Tuning a helical minibinder against an archaeal ZPR1-type zinc finger protein

The target, a ZPR1-type zinc finger domain-containing protein from Archaea: MAEQSQSLSGQLCPMCGTKNLTLTEAENEVPYFGKLFLFSMTCSKCHYYKSDVEAAEQKEPARFTFEVSGKDDLNARIVRSSEGFVKIPHVGTIEPGPDAEGFVSNVEGLIMRFKKQIETLRDNAEDDEDKKKAKNLLKKLQKVLWGDEKLKIIIEDSTGNSAIVSEKAKREALKKK

The starting binder, 63 residues long: QSEEFKILLRYVKYFLRKFFRYMKRAEKNGGEIGEKYYKEAKAYFKLFIYFLGLLIEYLKKEQ

This is the structural model for those sequences.
């Protein structure tokens, strides 16, 4: 598997206006998904950051449904583009759009992203009920990470640039509209 | 073409694709959903213009 990475530093940052923006481009091969391009931009001064992934070959809109039921499932590869709508029922969502990040990770990494989101909600909760709900969700996610509890993960991507790479994942085609 | 040109052009094309995709979504959806897509399309257009400017400036330096 060949990996290539190129960067272009010293670019003018759209957020702070200084020449501290680095543009990065990498190619990666993900088994059963195929070749993809990862790209990101990072400003070393103001910490502006964007990232995304795109498949090298056009893919059809798809929904992937996956149940985590043990620690081995935490290693399943996740490809999520900024167009991917990630849903964990009764826990939360990560929505597509200009502020969304694309990434190549695994199920454990995805769960950790949800944990961070819920930790922020816990720490900013204004009443005890919301704080308790966040604490209970964090307990649930930790049990999943220990392999002691099941969790359903759904990723929908109208561009086809997202996937859950596992034989256990159920793939369903989506309409492009 | 240099690697710098290729990287800048890829970013320009990326933001342009995003702009057109979100404009198409905005046109197909009315109300607040359509308005949200228009705002998102505008954000991508601003970035497209910005990176196009970077590419143009790079090309001026190469002359």

The site is a stretch of β-sheet and the loops beside it. The target's strands present a hydrophobic patch, L23, F39 and M41, edged by the acidic E25, D52 and E54, while its loops contribute Q11, P14, E83 and P98. The binder's first helix lies along the strands and reaches the E83 loop, and its second meets the two target prolines. All structures and binding effects here are computed, not measured. Each variant is compared with the template, the best design so far.

The F15W+K18L+R25L+F51L change lowers the binder's predicted affinity. Binder K18 forms salt bridges with target D52 and E83, and binder R25 also pairs with E83, which leucines cannot do. The binder's L51 loses target M41, and its W15 reaches nothing new. The lost charge pairing is a plausible cause, but the pose shifts and no mutation is isolated.

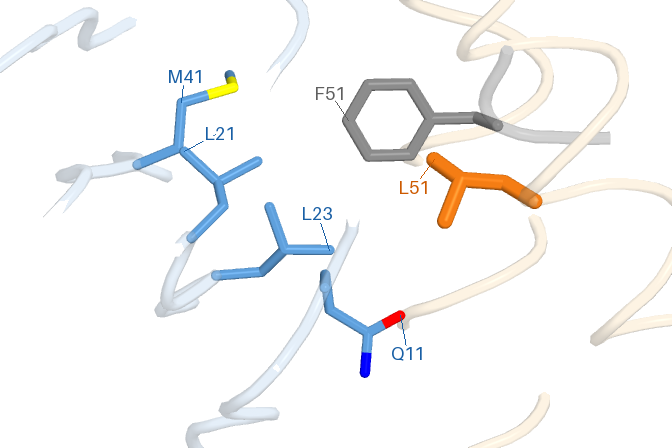
F51L near target L23 and M41, with the old side chain gray, the new one orange and target residues blue. In every panel, a dashed line is a polar contact in that particular model; the discussion ignores those that don't recur across predictions.

Take E3D+I7Y+K18L next: it is predicted to hurt binding. The shorter binder D3 lets go of target Q6, and Y7 gives up the isoleucine's hold on target S7, L8 and L23, lying against Q6 and E25. Binder L18 again forfeits its salt bridges.

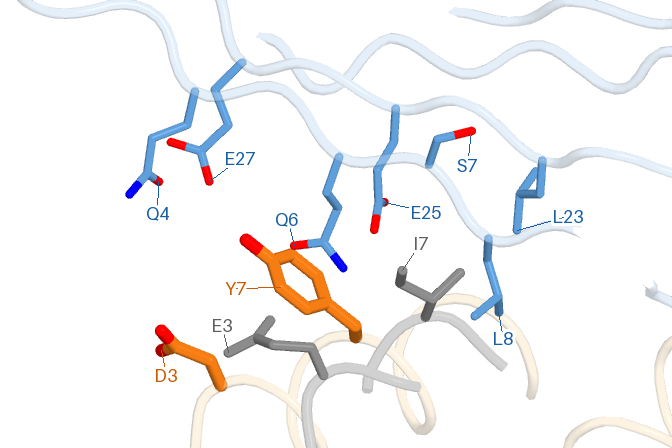
I7Y and E3D near target Q6, L8 and E25.

The R10K variant is modelled to bind about as tightly as the template. Lysine keeps the salt bridge to target E25, and the arginine's contact with target F37 appears dispensable.

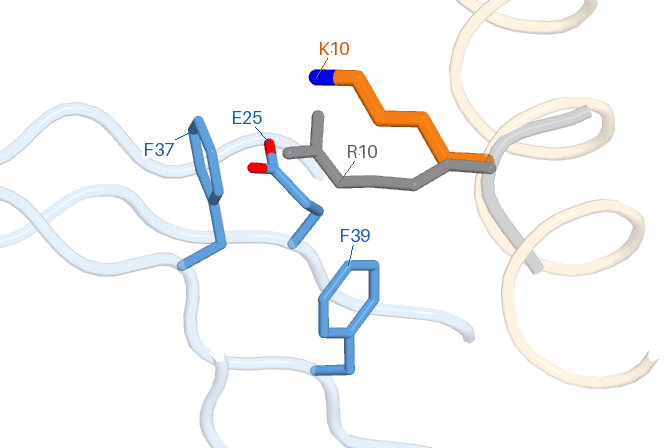
R10K beside target E25, F37 and F39.

Introducing R21D+Y22H+E40M+F51Y decreases the computed affinity. Target E83 loses a salt bridge from binder R21 and a hydrogen bond from binder Y22, and now faces an aspartate that probably repels it. Binder Y51 gains a hydrogen bond to target Q11 in the shifted pose, but the set still loses ground.

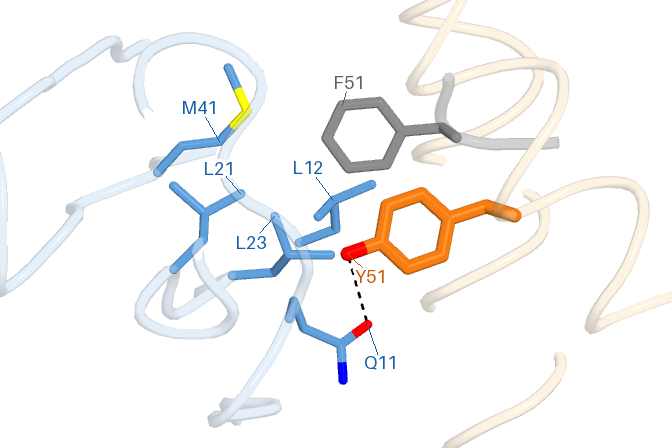
F51Y near target Q11, L23 and M41.

The K36H+E40W+L47W+F51W variant is expected to lose a great deal of affinity. The tryptophans all touch more target residues than their predecessors, while binder Y50 loses its hydrogen bond to the backbone of target C13. So much bulk may keep the second helix from seating well, though the contacts hardly explain a drop this large.

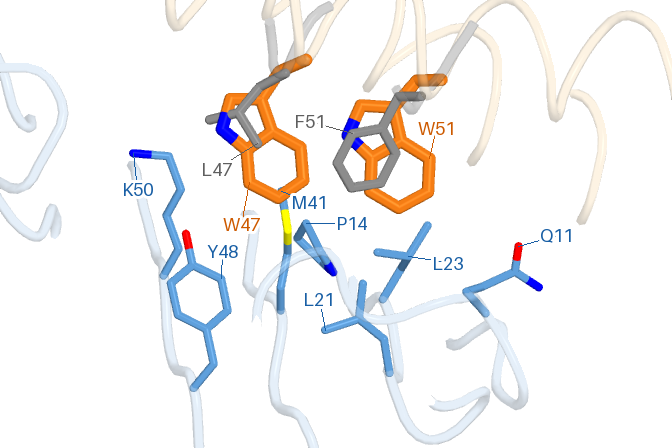
L47W and F51W near target P14, L21, L23 and M41.

The prediction for R10I+R17E+Y44I+L47W is that binding stays about the same. The salt bridges to target E25 and E54 go, and binder E17 puts a like charge beside the latter. Meanwhile binder W47 spreads over target P14, M15, M41 and Y48, so added hydrophobic burial may offset the poorer electrostatics.

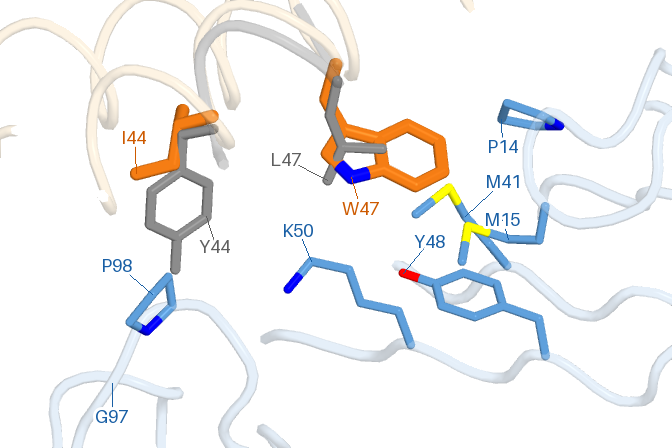
L47W and Y44I near target P14, M41, Y48 and P98.

On its own, the R25A change barely alters predicted affinity. Alanine gives up the links to target E83 and S158, and the pose shifts, bringing binder R21 against that glutamate. With other basic residues nearby, binder R25 seems redundant.

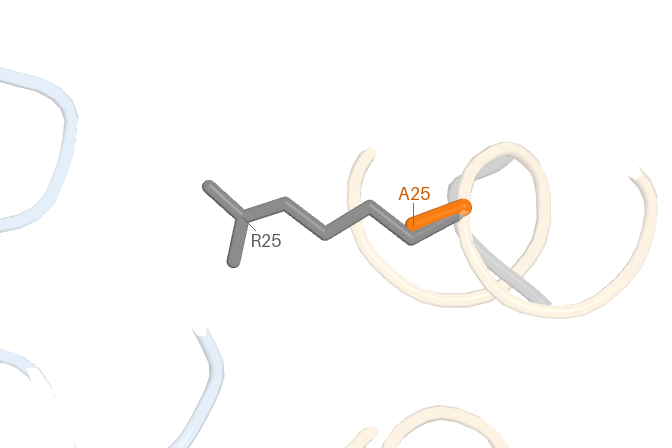
R25A, with the old binder laid onto the new pose.

Consider Y14M+R17H+K28D+E40L, which hurts modelled binding. Binder M14 keeps target F39 but loses the tyrosine's hydrogen bond to target D52 and its contact with E54. Binder H17 only grazes E54, where arginine made a salt bridge. This acidic edge is probably left short of partners.

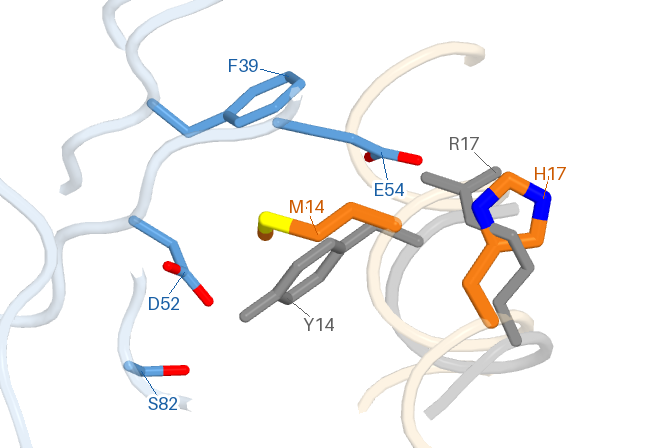
Y14M and R17H near target F39, D52 and E54.

The F51N variant is predicted to bind far more tightly than the template, still the starting design, and replaces it. Phenylalanine rested on target L23 and M41, whereas asparagine hydrogen-bonds to target Q11. The pose shifts, so that binder F15 now reaches target L23 and binder Y11 settles against target T24. My reading is that a smaller, polar residue suits this rim of the patch and lets the helices reseat. The Q11 bond alone is no guarantee, since binder Y51 also made it in a losing combination.

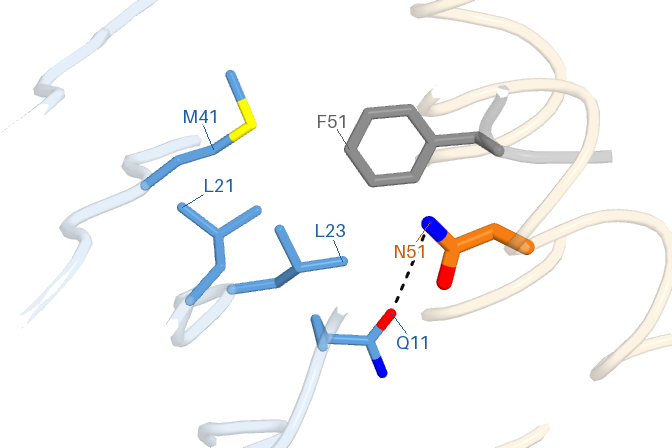
F51N near target Q11, L21, L23 and M41.

Introducing L47V into this new template reduces predicted affinity. Leucine spans target P14 and M41, but valine reaches only the proline. Binder Y44 picks up the methionine without making good the loss, which suggests that reach matters at position 47.

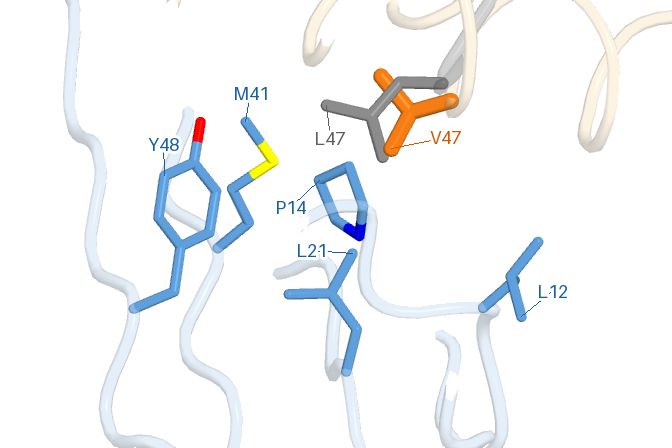
L47V near target P14 and M41.

The Y37F variant is expected to keep roughly the template's affinity. Either ring lies against target G97 and P98, so the hydroxyl seems to add little. The template keeps its tyrosine.

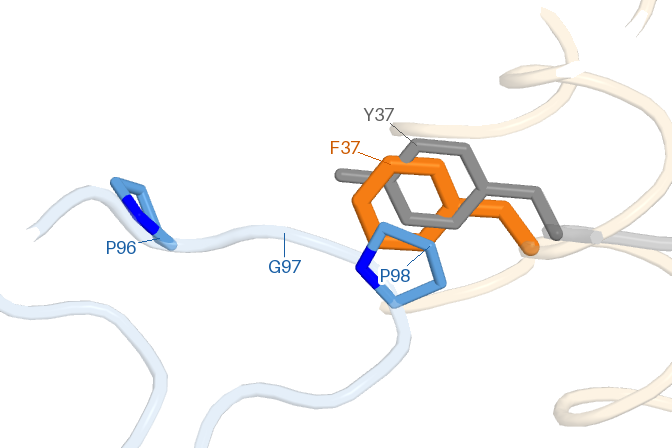
Y37F beside target P96, G97 and P98.

For I7H+Y11G+K39F+L47D, the prediction is much weaker binding. None of the new residues holds a steady contact, and the binder adopts a different pose. Binder Y11 had covered target L23 and F39 while hydrogen-bonding to the backbone of target T24 and S40. Glycine removes all of that and tends to destabilize helices, while binder D47 brings charge to a position that faced hydrophobic surface. Both are likely culprits, but their effects cannot be separated.

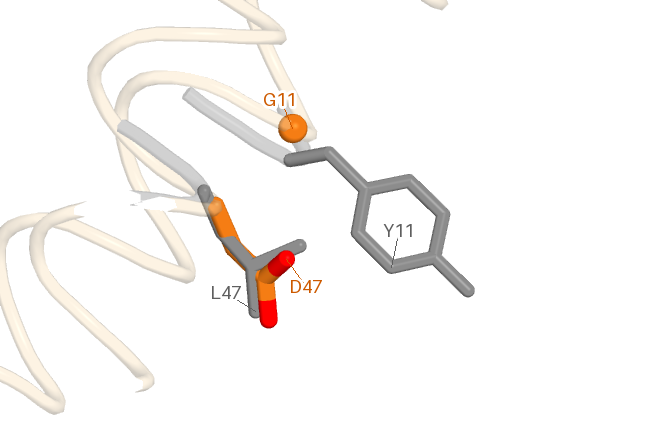
Y11G and L47D, with the old binder laid onto the new pose.

The Y14I+F15M+R25I+K46M change leaves computed affinity about where it was, and is not kept. Binder I14 still touches target F39 and E54, binder M15 retains target L23, and binder M46 stays on target P14. The hydrogen bond from position 14 to target D52 therefore looks expendable here, though a new salt bridge between binder K36 and target D99 may compensate.

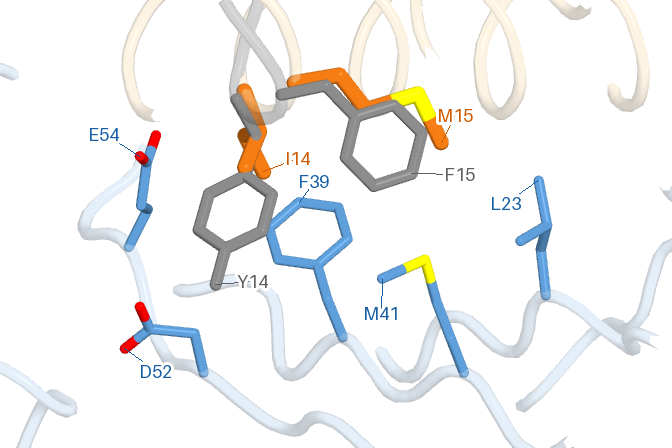
Y14I and F15M near target L23, F39, M41 and E54.

Now for E4R, which makes no real difference to predicted binding. Both side chains lean on target L8, a contact that presumably depends little on their charge.

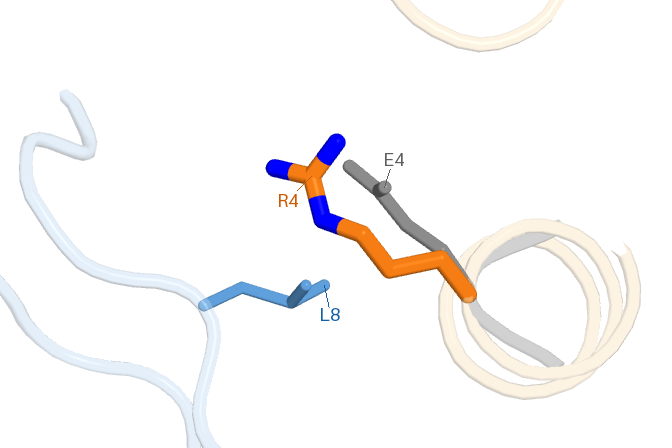
E4R beside target L8.

The I7M+R21Y+Y37F+N51H variant is modelled to bind more tightly and becomes the template. The flexible binder M7 keeps target Q6, L8 and E25 and adds S7, L23 and T24. Binder H51 preserves the hydrogen bond to target Q11 while also reaching target L23. Binder Y21 rests against target E83, which gains a salt bridge from binder R17. Since Y37F was neutral alone, the fuller packing at 7 and 51 is an attractive explanation, but neither is tested separately.

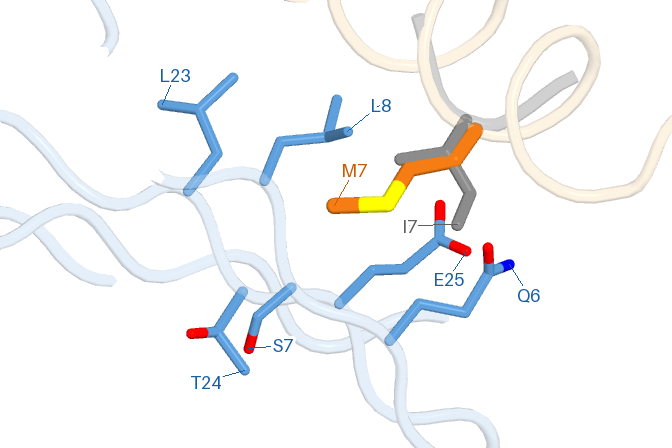
I7M near target Q6, S7, L8, L23, T24 and E25.

The M7Y+K39W+A43W+K46M variant is expected to lose affinity sharply. Binder Y7 gains a hydrogen bond to the backbone of target S7 but loses target L23 and T24. Binder W39 and M46 abandon the lysines' contacts with target M15 and P14, and binder W43 touches only the proline that alanine already reached. The grip appears to loosen on both sheet and loop.

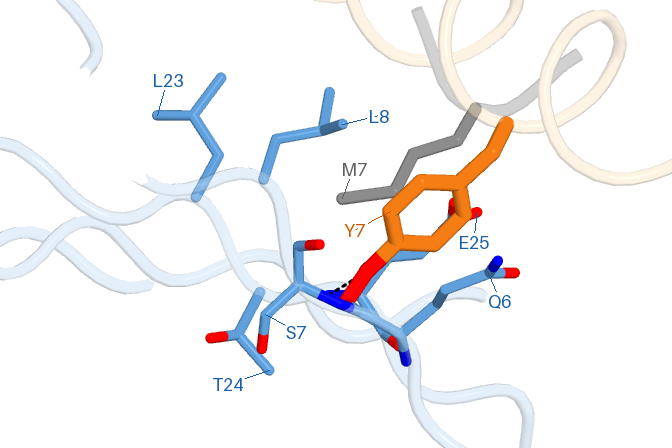
M7Y near target S7, L8, L23 and T24.

The best design is thus the starting binder with I7M+R21Y+Y37F+F51H. It is predicted to bind far better than the start, through a confidently modelled interface.

Its sequence: QSEEFKMLLRYVKYFLRKFFYYMKRAEKNGGEIGEKFYKEAKAYFKLFIYHLGLLIEYLKKEQ

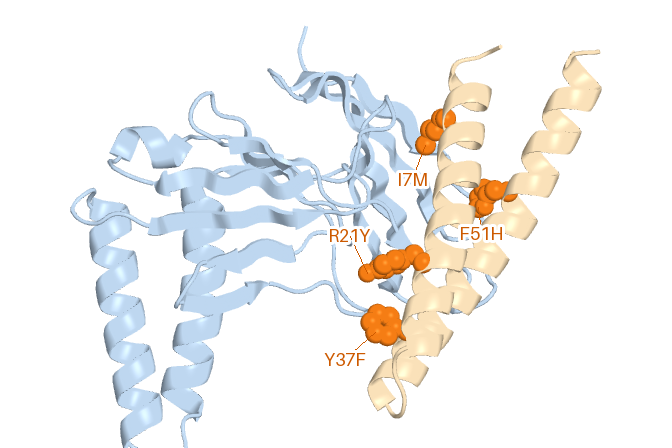
The final complex, with the target pale blue, the binder pale orange and side chains that differ from the start as orange spheres.

The predictions favor a binder that covers the target's L23, F39 and M41 patch with hydrophobic side chains: methionine at binder position 7, a tyrosine at 11 that also bonds to the strand backbone, and aromatic or aliphatic residues at 14 and 15. They favor basic residues at binder positions 10, 17 and 18, facing target E25, E54, D52 and E83, whereas positions 4 and 25 are tolerant. On the second helix they favor a ring at 37 against target G97 and P98, and at least leucine's reach at 47. The clearest preference is at 51, for a modestly sized polar residue that hydrogen-bonds to target Q11.

The warnings come mostly from combined mutations and are less certain. The predictions argue against stripping the side chain from binder position 11, tyrosine at 7, leucine at 18, aspartate at 21 or 47, and crowding the second helix with several tryptophans.